# Side-chain replacements in a minibinder against a MerR family regulator

The target is a MerR family transcriptional regulator from Limosilactobacillus, with the sequence: MILIISTQKFGGKAMSSMVNELRRVFFDDRLLITLSELCEASEVSPSQIRYWEKKGYIHSRQNQKNQSHKYTLRTLATVAGIKFYLDQGFTLATAFQKQNQQRDLHQSVKTFMMKRIHDVQEKSNQVEIDLGVVANAPGKRVVAIVDQDGETQLVLREQQN

The starting design is an 85-residue minibinder: GRERATLRVRIRIRGGKPFLRVLLRAFRRYFADKGTRVTVSERPADDDDDDDDEIEIKAEADADDVFLFLFLLLFFYFSYLLFRQ

The binder's first helix lies against target Leu31, Ile33, Glu37, Glu40 and Ala41. Its second helix follows a largely nonpolar surface that includes target Phe10, Met18, Leu22, Phe26 and Met113. All structures and outcomes here come from computation, and none has been checked by experiment. Each trial is compared with the incumbent, the best design up to that point.

## F75E

What happens when binder Phe75, which rests on target Phe26, Lys110 and Met113, becomes glutamate?

The ranking hardly moves, so Phe75 stays. Glu75 still touches Phe26 and forms a salt bridge with Lys110, but Met113 is lost, as are binder contacts with target Met1 and Leu3. The charge pair may simply offset the lost packing.

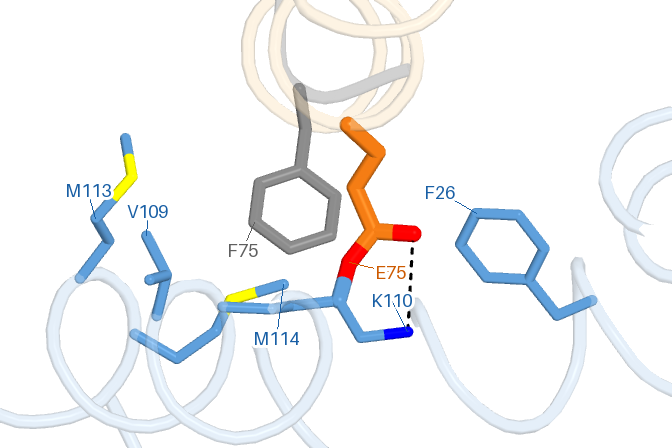
F75E near target Phe26, Lys110 and Met113, with the old side chain gray, the new one orange and target residues blue. Dashes in these pictures mark polar contacts in a single prediction; the text goes by what most predictions agree on, which may be fewer bonds.

## D65Y

Binder Asp65, in the second helix, has no lasting contact with the target. How does tyrosine fare there?

Predicted binding is stronger, and this design becomes the incumbent. Tyr65 packs against target Glu21, while a few first-helix contacts rearrange. The replacement probably helps by adding contact surface and removing a negative charge near an acidic target residue.

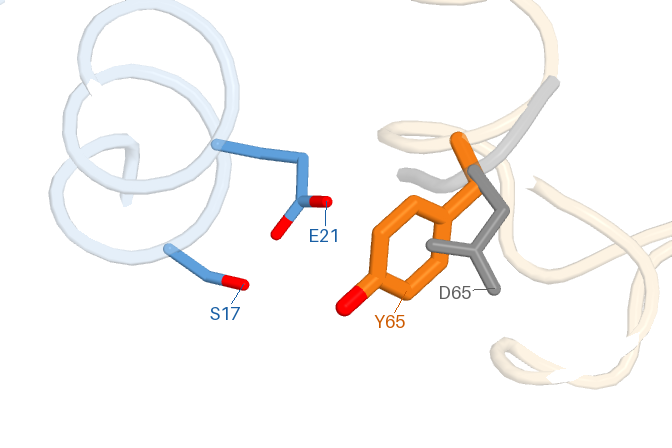
D65Y beside target Ser17 and Glu21.

## L81M

Does methionine change anything at binder Leu81, a second-helix residue with no consistent hold on the target?

The design ranks about the same and is set aside. Met81 finds no steady partner either, so the interface has little to register.

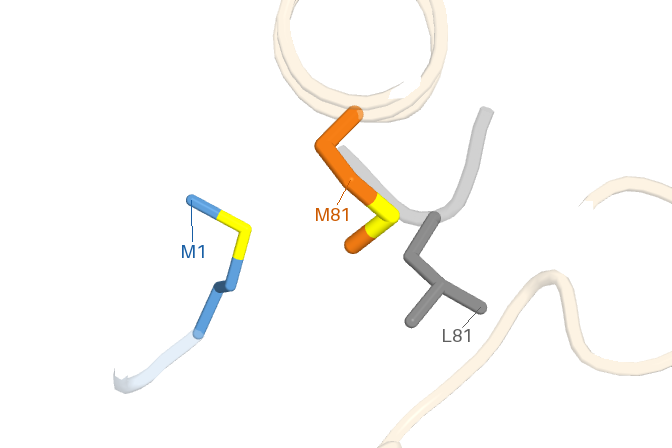
L81M with target Met1.

## F19Y/D64Q

Binder Phe19 lies on target Ala41 and Leu76, while binder Asp64 only grazes target Ala14 and Met18. What comes of tyrosine and glutamine in their places?

The pair ranks better, and both replacements are carried forward. Tyr19 keeps Leu76 but leaves Ala41, Gln64 hydrogen-bonds to target Ser17, and binder Leu68 gains target Met18. A neutral amide may suit this partly nonpolar patch better than a carboxylate, but neither replacement can be credited alone.

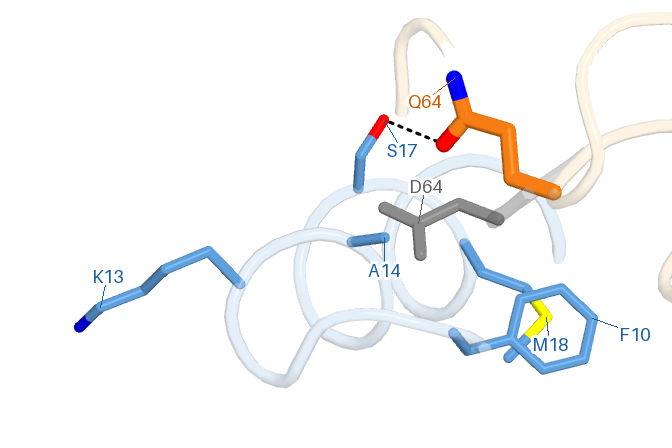
D64Q among target Phe10, Ala14, Ser17 and Met18.

## F83M

Late in the second helix, binder Phe83 leans on target His106. What if it becomes methionine?

Predicted binding is essentially unchanged, and the incumbent stands. Met83 makes the same contact, suggesting that an aromatic ring is not required here.

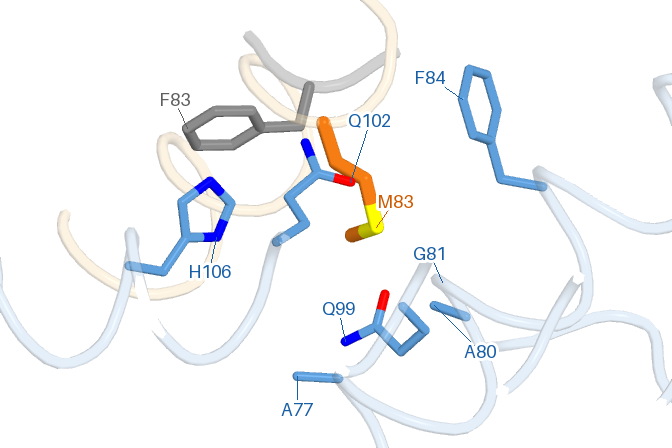
F83M near target Ala80, Gln102 and His106.

## R84Y

Binder Arg84 touches target Ala80 and Phe84 and hydrogen-bonds to the Ala80 backbone. How does tyrosine compare?

It ranks level with the incumbent and is not kept. Tyr84 packs against target Ala80, Gly81, Phe84, Gln99 and His106, and trades the backbone hydrogen bond for one to Gln99. This wider footprint brings no evident advantage.

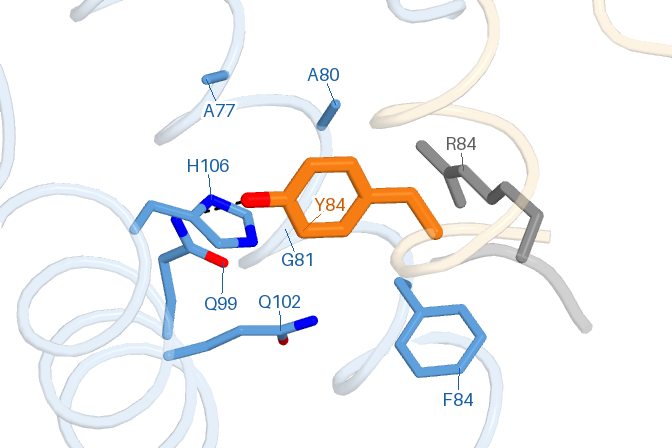
R84Y among target Ala80, Gly81, Phe84, Gln99 and His106.

## R84F

And what about phenylalanine in place of the same binder arginine, with its contacts to target Ala80 and Phe84?

Again the ranking holds, and Arg84 remains. The new ring touches only target Ala80 and Gly81, without a hydrogen bond. Since three different contact patterns do about equally well, this position near the chain's end probably contributes little.

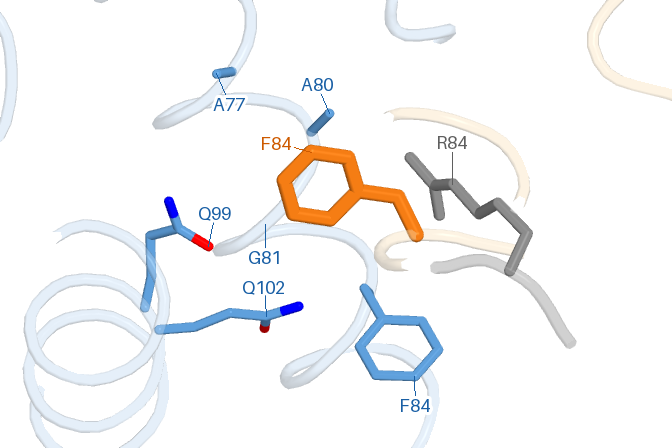
R84F near target Ala80, Gly81 and Phe84.

## R14Q

Binder Arg14 sits in a loop with no regular target partner. What does glutamine do there?

It makes no appreciable difference and is dropped. Gln14 is equally unengaged, so the charge at this position appears unimportant.

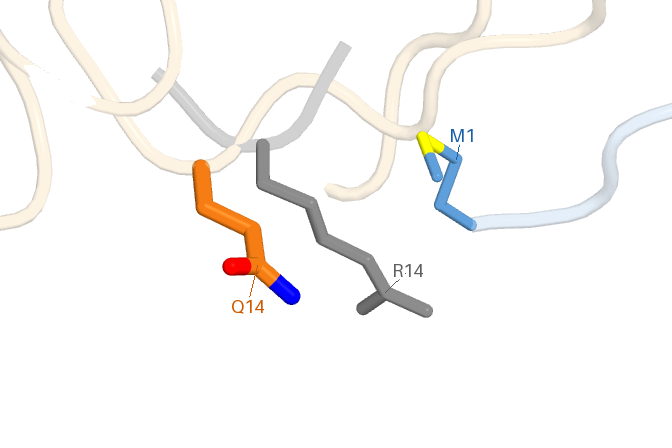
R14Q with target Met1.

## R12P/F83Y

Binder Arg12, in the first strand, lacks a stable target contact, and binder Phe83 rests on target His106. How do proline and tyrosine perform together?

Predicted binding stays much as it was, so neither is adopted. Pro12 packs on target Met1 and Ile2. Tyr83 keeps His106, adds target Gln102 and hydrogen-bonds to target Gln99. The added contacts do not explain the flat result, and opposing effects of the two replacements cannot be excluded.

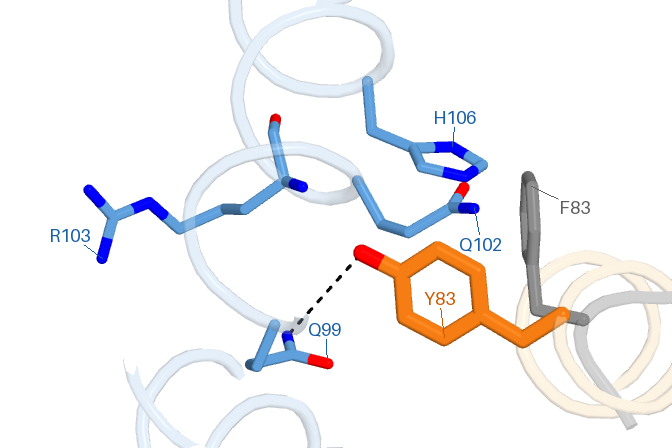
F83Y beside target Gln99, Gln102 and His106.

## L23M

In the first helix, binder Leu23 just brushes target Leu73. What follows when it becomes methionine?

The design ranks worse, and Leu23 is retained. Met23 does pack against Leu73, but binder Phe27 loses its own contact with that residue. The longer, more flexible side chain may displace a useful neighbor.

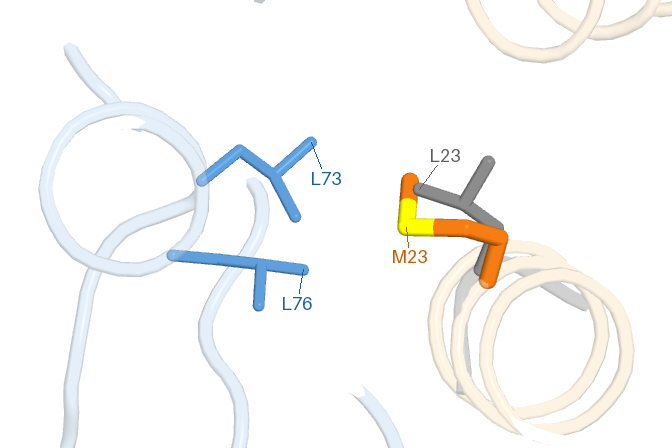
L23M near target Leu73 and Leu76, with the old binder laid onto the new pose.

## Y19I

Binder Tyr19 packs against target Leu76. How does isoleucine do in that spot?

Predicted binding is weaker, so tyrosine stays. Ile19 touches both target Ala41 and Leu76, as phenylalanine did earlier, so the contacts alone do not account for the drop. An aromatic ring may fill the space better, and isoleucine's branching near the backbone may suit the helix less well.

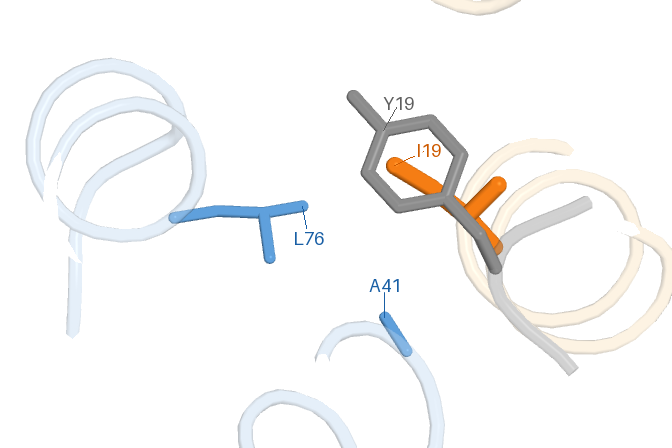
Y19I beside target Ala41 and Leu76.

## F27K

What is the effect of lysine at binder Phe27, which lies against target Leu31 and Leu73?

This design ranks far worse and is discarded. Lys27 scarcely reaches either leucine, and new contacts from binder Val22 and Leu23 do not make up for it. A charged side chain is probably costly in these greasy surroundings, and losing the ring may also disturb the binder's own packing.

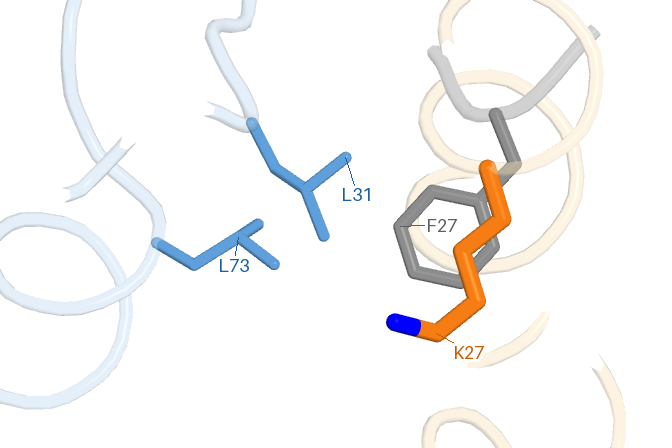
F27K near target Leu31 and Leu73.

## F76D

Binder Phe76, in the second helix, packs against target Phe26 and Leu73. What happens with aspartate instead?

Predicted binding is stronger, making this the new incumbent. The binder shifts its pose, and Asp76 forms a hydrogen bond with target His106 and a salt bridge with target Lys110. Binder Arg12 pairs backbone to backbone with target Ile2, and binder Tyr19 picks up target Ala41. Meanwhile, binder Phe27 leaves both target leucines, and binder Tyr30 loses a hydrogen bond to target Glu21.

The carboxylate plausibly suits its new polar partners, though the benefit may belong to the whole rearrangement. Phe27's target contacts prove dispensable in this pose, which hints that the lysine's cost involved more than their loss.

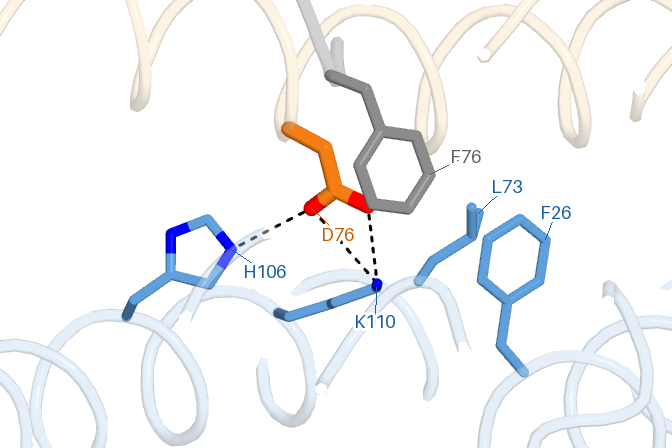
F76D with target Phe26, Leu73, His106 and Lys110.

## A5S

Binder Ala5, in a loop, has no persistent target contact in the incumbent. Does serine alter the picture?

The two designs rank alike, and Ala5 is kept. Ser5 also has no steady partner. Elsewhere, binder Leu73 gains target Phe26, while contacts with target Met1 and Ile2 drop away, suggesting that the hold on the target's N-terminus is loose.

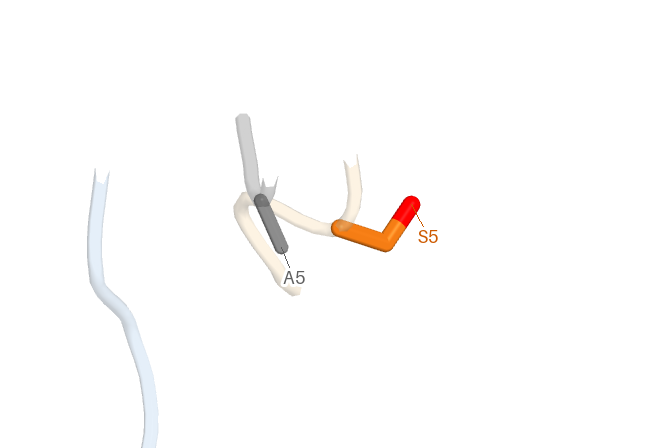
A5S, with no target residue close enough to be drawn.

## F83M alongside Asp76

In the shifted pose, binder Phe83 touches target Gln102. How does methionine fare in this setting?

Once more, predicted binding is about equal, and Phe83 stays. Met83 settles against target Ala80, Gly81 and Phe84, while the binder loses Arg12's pairing with target Ile2 and Phe67's contact with target Phe10. The position seems tolerant in both poses.

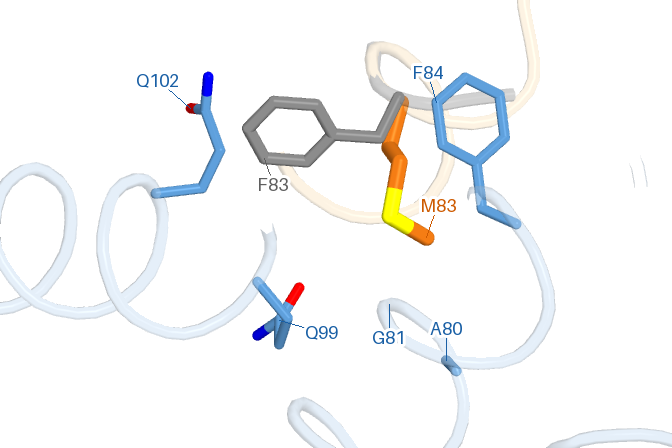
F83M near target Ala80, Gly81, Phe84 and Gln102.

## D51E/L82R

Neither binder Asp51, in a loop, nor binder Leu82, in the second helix, reliably touches the target. What do glutamate and arginine bring?

Together they rank worse, and the incumbent stands. Glu51 remains unengaged, and Arg82 only skims target Met1. The first helix gains some contacts, but binder Tyr65, Phe69 and Leu72 lose target Leu22, Leu31 and Met114, respectively. That looser second-helix packing may explain the decline, though it cannot be assigned to either replacement.

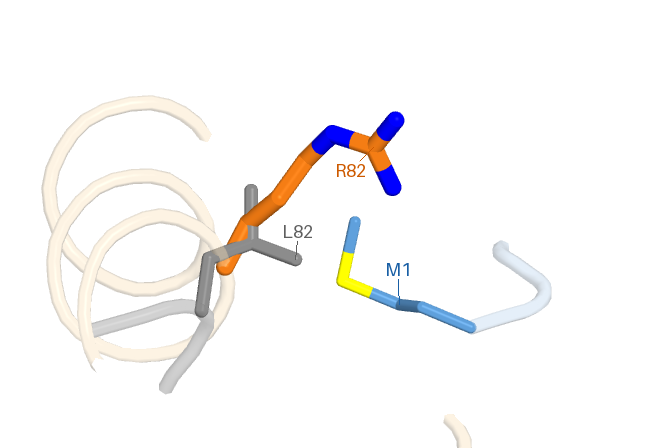
L82R with target Met1.

## The resulting design

The best design overall carries F19Y/D64Q/D65Y/F76D, ranks far better than the start and has a confidently predicted interface.

Its sequence is: GRERATLRVRIRIRGGKPYLRVLLRAFRRYFADKGTRVTVSERPADDDDDDDDEIEIKAEADAQYVFLFLFLLLFDYFSYLLFRQ

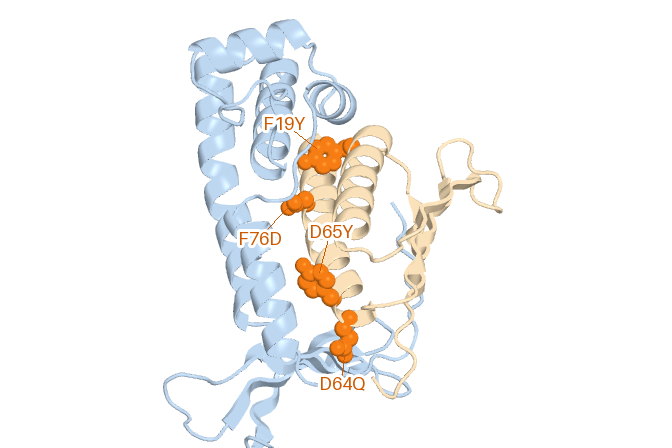
The whole final complex, with the target pale blue, the binder pale orange and the side chains that differ from the start as orange spheres.

## What this target wants from a binder

The predictions favor a second helix with large nonpolar and aromatic side chains at its center. Binder Tyr65, Leu68, Phe69, Phe71, Leu72 and Phe75 together cover target Met15, Met18, Leu22, Phe26, Met113 and Met114, although position 75 tolerated glutamate in the earlier pose. Polar residues flank this patch. Binder Gln64 now hydrogen-bonds to the backbone of target Gly11, while binder Asp76 and Ser79 engage target His106, with Asp76 also pairing with Lys110. Of the retained replacements, only tyrosine at 65 and aspartate at 76 show a predicted benefit on their own.

On the first helix, the models favor an aromatic residue at 19 against target Ala41 and Leu76, and leucine at 23 beside target Leu73. Binder Val22 packs against target Ile33 and Ala41, while binder Arg25, Arg29 and Lys34 supply positive charge for target Glu37, Glu40 and Glu21, though these positions were not varied.

The predictions argue against lysine at 27 above all, and also against isoleucine at 19, methionine at 23 and the D51E/L82R combination. The replacements tried at binder positions 5, 12, 14, 81, 83 and 84 leave the ranking about where it was, even when they add contacts, so a wider footprint alone is a poor guide to stronger predicted binding.